# An antibody Fv against a helical face of dihydroneopterin aldolase

An arginine stood out at this site, reaching from a target helix to hydrogen-bond with the backbone of the antibody's light chain. It belonged to 7,8-dihydroneopterin aldolase from Sulfurivirga.

Target sequence: MQAQTPMDRIFIEQLEVKCIIGILPWEKQVPQPLRFDIELLLPLRAAGEENDLSKTVDYAEVAQRIESLLSTPHELIETVAEKVCHALLSTYPAVQQVHLRVHKPAAVQAARSVGVEIWRGR

Starting Fv: VH: EVQLVESGGGVVQPGRSLRLSCAASEFTPDDYSEHWVRQAPGKGLEWVALISQHSGKKYYADSVKGRFTISRDNSKNTLYLQMNSLRAEDTAVYYCARYGYTLGVGSYYFDVWGQGTTVTVSS VL: EIVMTQSPAFMSATPGDKVNISCKASQDIIDFLNWYQQKPGEAAIFIIQEAEILQPGISPRFSGSGYGTDFTLTINNIESEDAAYYFCLQNLIHELTFGGGTKVEIK

Predicted starting complex, target first:
Amino acid sequence: MQAQTPMDRIFIEQLEVKCIIGILPWEKQVPQPLRFDIELLLPLRAAGEENDLSKTVDYAEVAQRIESLLSTPHELIETVAEKVCHALLSTYPAVQQVHLRVHKPAAVQAARSVGVEIWRGR
Amino acid sequence: EVQLVESGGGVVQPGRSLRLSCAASEFTPDDYSEHWVRQAPGKGLEWVALISQHSGKKYYADSVKGRFTISRDNSKNTLYLQMNSLRAEDTAVYYCARYGYTLGVGSYYFDVWGQGTTVTVSS
Amino acid sequence: EIVMTQSPAFMSATPGDKVNISCKASQDIIDFLNWYQQKPGEAAIFIIQEAEILQPGISPRFSGSGYGTDFTLTINNIESEDAAYYFCLQNLIHELTFGGGTKVEIK
């Protein structure tokens, strides 16, 4: 098996945040779930070998930042995605790239989920 | 009501060291960070350092990197700032403060500040 | 490090005035900017979240605006109890930084 990623990553799968999201009148009044798949691409060897917290990222902090960001209303999930990536890249200098999927499962009833997927790097 | 009390300030010569303490009346929640913030005479606030309660990760302002060390003793609910190689520009009132997210407020903010301890570095 | 430049450093206002306080960031901080009010001898009070969101219990005479690098705190119909030190704080990154502050006096 050779299909390896080119770089180590920290990941969070399906982080659910209830939030005000959307442009429609009902969306501005009723919280909806968003779900986040997040990958932070950074070298992890030194953190692991040295047991050095300064060389890794606290994924509990990442989750909290996203929850805090969504405590305020947003219209477009594209905007949410851009803000999340910008904040994570700014906060964690060691992170070289963020891969983010934002799922809005309640947006299209016939679909299991809809969303956006972005990659942002340094 | 959480209270933070700083101590250890004083008058010292340049190049010397001081250690500041900040005693907390209650345990700091895991999702908070503890900070040192200083205010030089006639100047605004300057953030100095933080330590995350959950991870123990430490961050420093560029002006103090390599000279100051933040630490915490959870058994005593006490935050420390070890200040080495002190300079005249380090003269300030030093506050400890905690910074965290509260669901009732819906934001990260400094919810508790100490009263401050004065450090004077004079040649 | 993200440098926050706040102006003016001092101002004097008359009750009923509208006053603006500026805070500028050295790099794009989106809307990760908060405003605090500190009266002499008191703890600082959190008044504006994320550039524009008024905190519960804070007078609607206060408002905030801005995005990216340029931010403004506005106090409409200023009152004598608004005499205080006001400062901005960026919280985009762990290394928090404050604006230099604005002392507001009421005549």

All structures were computed, and each change in binding reflects how a prediction model scored the interface, not a measurement. HC and LC mark the binder's heavy- and light-chain residues, numbered sequentially along each chain, and unprefixed residues belong to the target. Each trial mutated the template, meaning the best design so far.

## The light-chain loops

Trial 1 made LC I30E, and predicted affinity fell sharply. The isoleucine, in CDR-L1, had rested against target K83 and H86, whereas the variant could not be placed with confidence. Glutamate might seem a natural partner for lysine, but this spot probably preferred an uncharged packing surface.

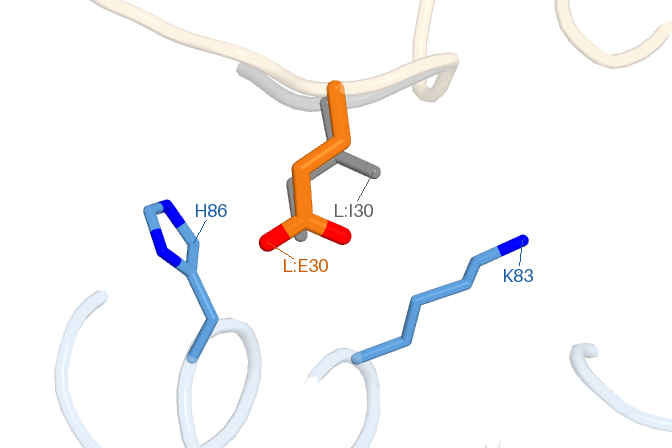
LC I30E is laid onto the earlier pose beside K83 and H86, with the old side chain gray, the new one orange and target residues blue. The close-ups each come from a single predicted structure, whose polar contacts are dashed; the text goes by what most predictions agree on, which may be fewer bonds.

Trial 2 combined LC N91K and LC I93L in CDR-L3 and was far inferior by the score. In the template, LC N91 made a backbone hydrogen bond to target R65, and LC I93 lay against S90 and T91. No reliable pose emerged, and neither mutation could be blamed individually.

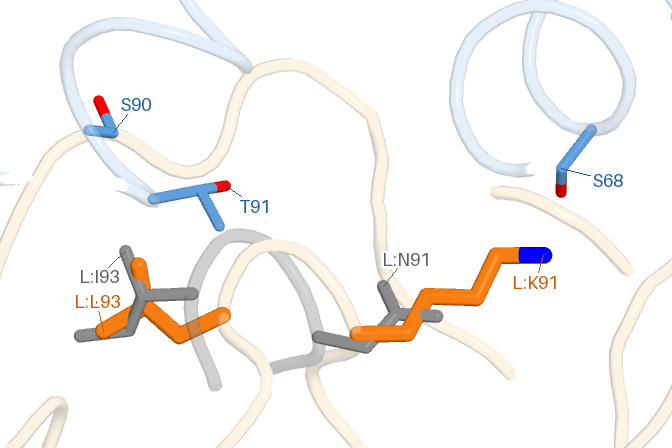
LC N91K and LC I93L are shown with target S68, S90 and T91.

## CDR-H3 along the helix

In trial 3, HC Y108I strengthened predicted binding and entered the template. The tyrosine had hydrogen-bonded to target Q64 and leaned on S68. Isoleucine kept only the S68 contact, while HC H54 gained one with A60. A smaller nonpolar side chain may have fitted the helix well enough to outweigh the lost bond.

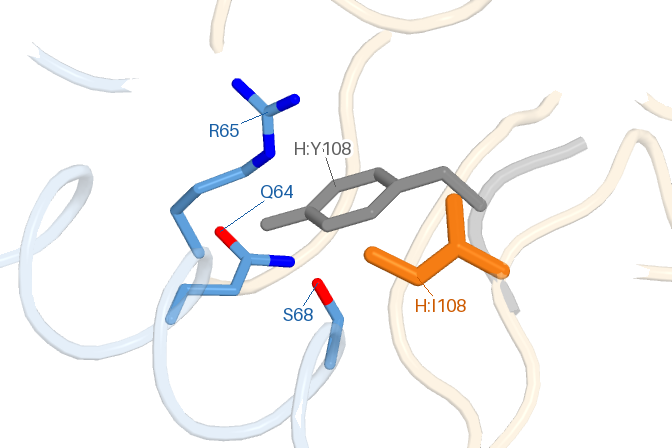
HC Y108I is shown with target Q64, R65 and S68.

## Around target H86 and K83

Trial 4, LC D28Q, left predicted affinity about level and was not kept. Both residues touched target H86 and bonded to it through their backbone, an interaction that needs no particular side-chain charge.

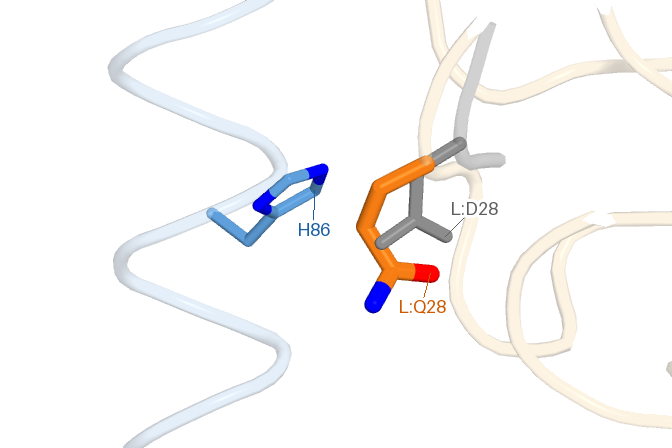
LC D28Q appears beside target H86.

The LC L92V mutation of trial 5 was expected to hurt binding. Its backbone hydrogen bonds to target R65 and T91 survived, but the leucine's packing against H86, A87 and S90 disappeared. Valine is a carbon shorter and probably could not reach that surface, so leucine stayed.

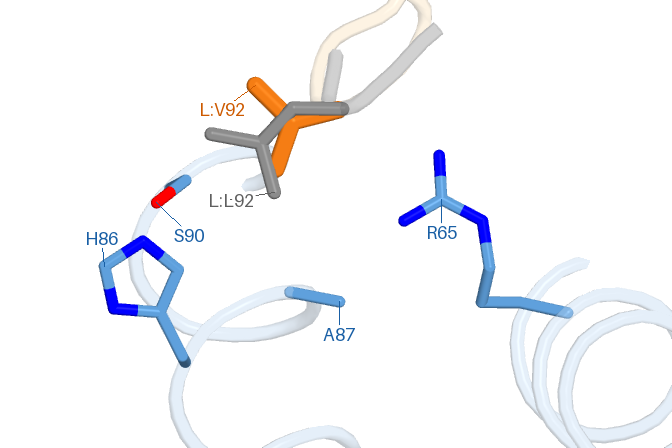
LC L92V is shown among target R65, H86, A87 and S90.

With LC D31V in trial 6, predicted binding was weaker, and the template stood. The aspartate had formed a salt bridge with target K83, while valine only grazed L69. New contacts arose with A87, R65 and S68, but the A60 contact vanished, as did backbone bonds from HC G106 to S71 and LC D28 to H86. Removing the charge pair may have shifted the whole interface.

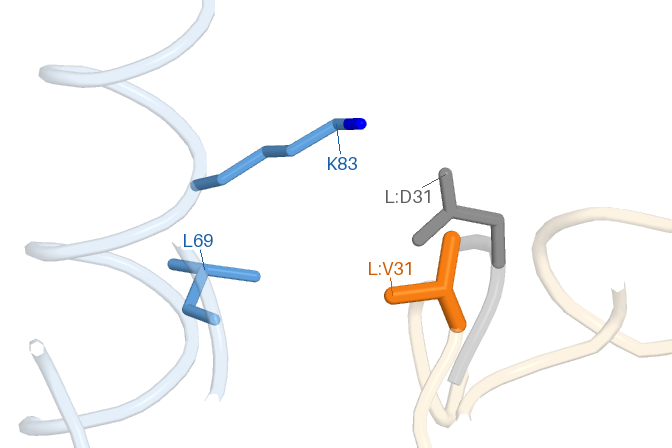
LC D31V appears with target L69 and K83.

## CDR-H2 and the acidic patch

Trial 7 introduced HC H54P, which scored about the same as the template and was set aside. Proline sat against target A60 as histidine had. Hydrogen bonds appeared from the HC D30 backbone to Q64, and from HC S52 and HC Y59 to E61. The contacts did not explain why these brought no gain.

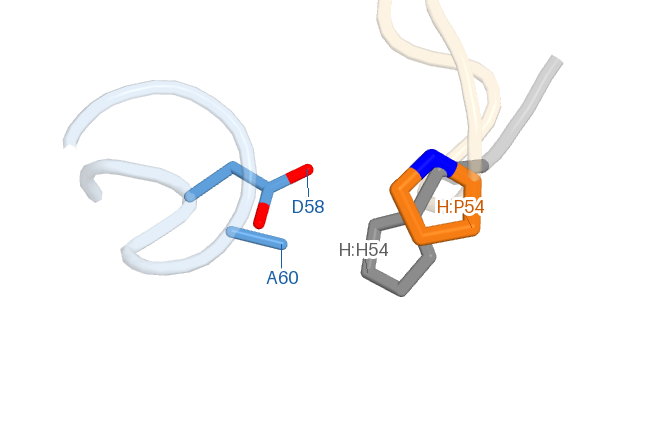
HC H54P is shown near target D58 and A60.

Trial 8 made HC K57N, and predicted affinity rose. The lysine had touched target L53 and bonded to the backbone of T56. Asparagine instead hydrogen-bonded to D58 and E61, and HC Y59 also bonded to and packed against E61, although HC H54 left A60. The short amide seemed well placed to donate hydrogen bonds to the carboxylates. This variant became the template.

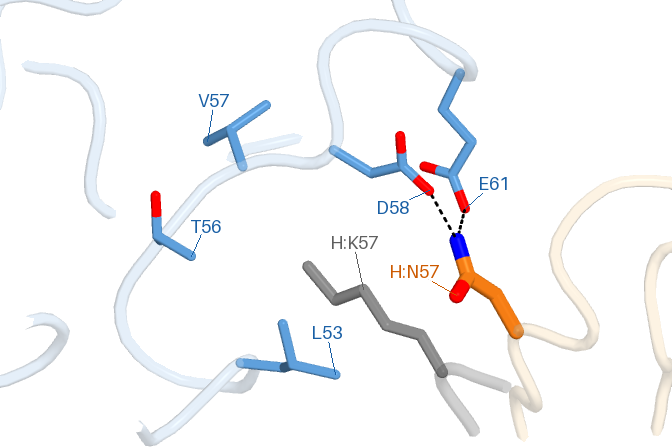
HC K57N appears with target L53, T56, V57, D58 and E61.

In trial 9, HC N57D made predicted binding much weaker. The bonds to target D58 and E61 were lost, leaving only a glancing contact with L53. HC Y59 let go of E61 and LC D28 lost its bond to H86, and new light-chain contacts with R65 and S71 did not compensate. Aspartate resembles asparagine in shape but lacks its donor group, and the acidic patch probably repelled it. Asparagine was retained.

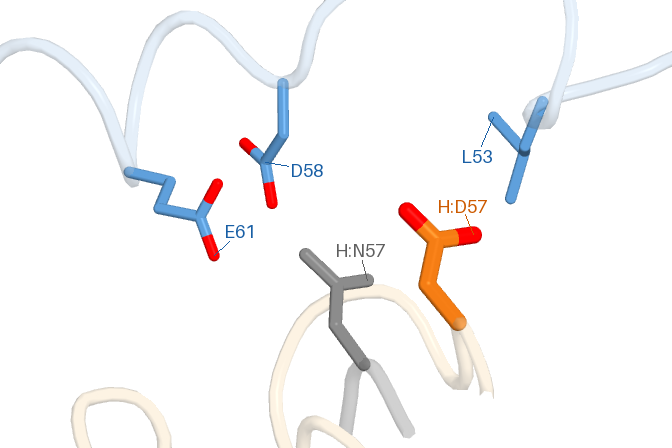
HC N57D is shown with target L53, D58 and E61.

## The CDR3 loops and CDR-L1

Trial 10, LC I93Y, was expected to hurt greatly and was discarded. Isoleucine had nestled against target S90 and T91, but the tyrosine variant gave no trustworthy pose. The ring may have been too bulky. Leucine here had also accompanied a large loss, though with a second mutation that obscured its role.

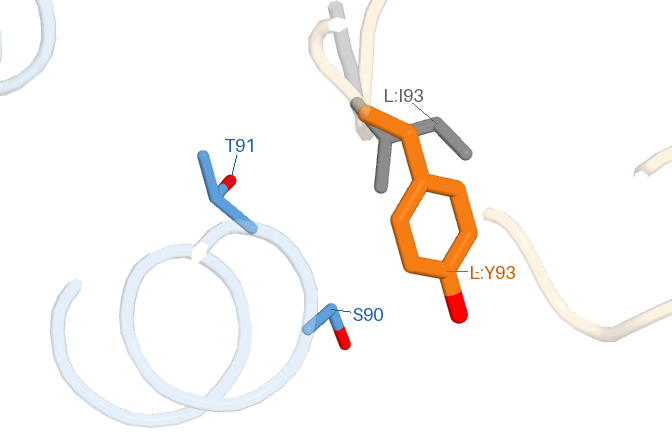
LC I93Y appears beside target S90 and T91.

After HC G106D in trial 11, predicted affinity was essentially unchanged, and glycine stayed. Its backbone hydrogen bond to target S71 gave way to a marginal contact, suggesting that this bond contributed little.

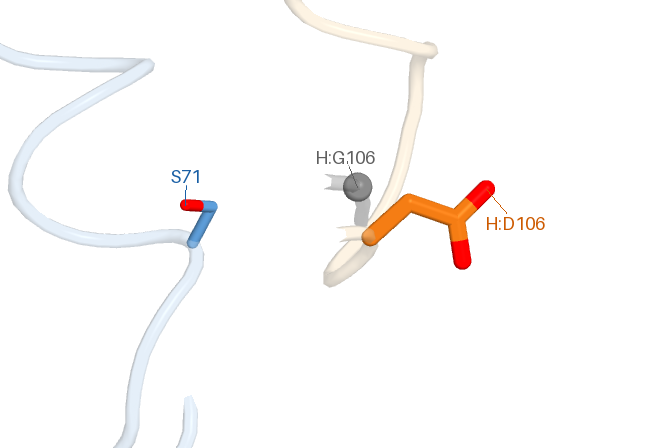
HC G106D is shown next to target S71.

Trial 12 paired LC D31E with LC H94Y, and predicted affinity fell steeply. LC D31 had supplied the salt bridge to target K83, while LC H94 had bonded to E61 and packed against T91 and Y92. The variant had no dependable pose. Either larger side chain might have disturbed the fit, and neither was kept.

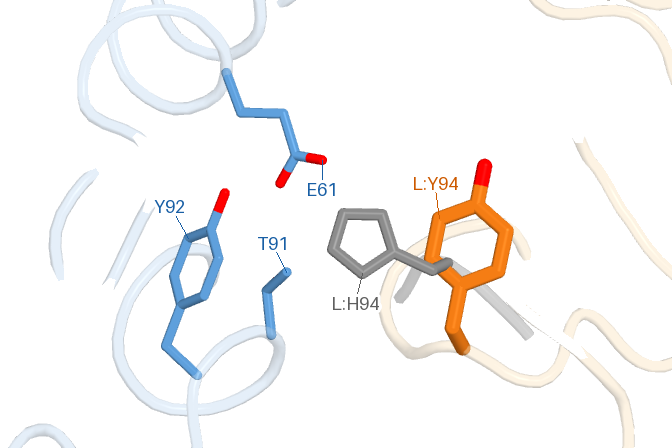
LC H94Y is laid onto the earlier pose with target E61, T91 and Y92.

Trial 13 tested LC N91S, which was inferior by the score and was dropped. Serine preserved the backbone hydrogen bond to target R65, so the contacts did not explain the loss. Asparagine may have helped hold CDR-L3 in shape.

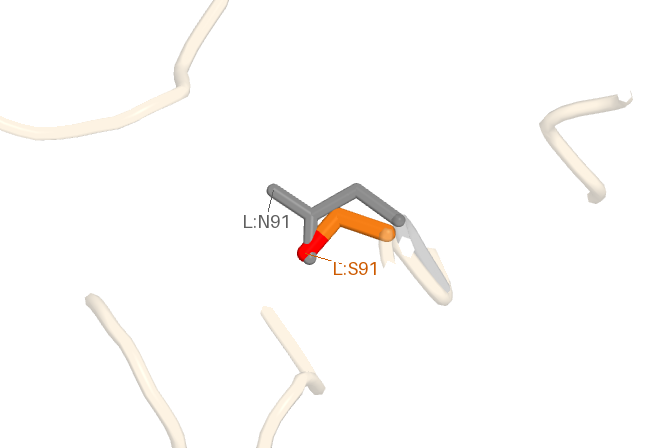
LC N91S is shown with no target residue close enough to draw.

Trial 14 brought together HC D31N and LC I30Y, and predicted binding was stronger. In CDR-H1, HC residue 31 only brushed target Q64 before and after. LC Y30 kept the isoleucine's contacts with K83 and H86 and extended to E82. Elsewhere, HC D30 gained a backbone bond to Q64 and HC Y101 met E67, while LC D28 stopped packing against H86. The broad, uncharged ring plausibly covered more of the helix, but neither mutation was tested alone. Both were carried forward.

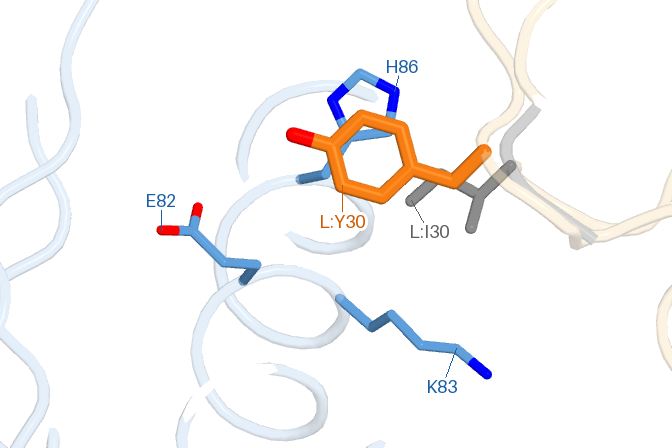
LC I30Y appears with target E82, K83 and H86.

## The whole interface

The best design carried HC D31N, HC K57N, HC Y108I and LC I30Y. It was far superior to the start by the score, and its interface was predicted with confidence.

Final Fv: VH: EVQLVESGGGVVQPGRSLRLSCAASEFTPDNYSEHWVRQAPGKGLEWVALISQHSGNKYYADSVKGRFTISRDNSKNTLYLQMNSLRAEDTAVYYCARYGYTLGVGSIYFDVWGQGTTVTVSS VL: EIVMTQSPAFMSATPGDKVNISCKASQDIYDFLNWYQQKPGEAAIFIIQEAEILQPGISPRFSGSGYGTDFTLTINNIESEDAAYYFCLQNLIHELTFGGGTKVEIK

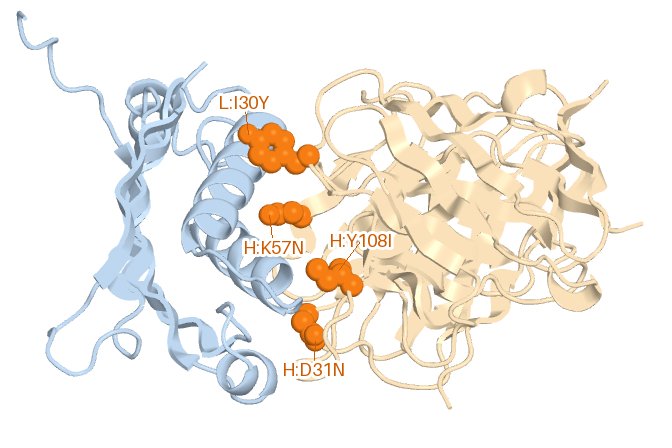
The final complex is shown with the target pale blue, the binder pale orange and side chains that differ from the start as orange spheres.

On the heavy chain, the predictions favored a neutral hydrogen-bond donor, asparagine, at HC 57 facing target D58 and E61, supported by HC Y59. They also preferred isoleucine to tyrosine at HC 108, against S68.

On the light chain, they favored aspartate at LC 31 for K83, leucine at LC 92 to reach H86, A87 and S90, and an uncharged packing residue at LC 30. LC N91, LC I93 and LC H94 were best left alone, in the loop whose backbone held R65, although LC H94 was changed only in a pair. LC 28, HC 54 and HC 106 each tolerated the one substitution tried.

The predictions argued against negative charge at HC 57 or LC 30, valine at LC 31, shorter side chains at LC 91 or LC 92, and a bulky ring at LC 93.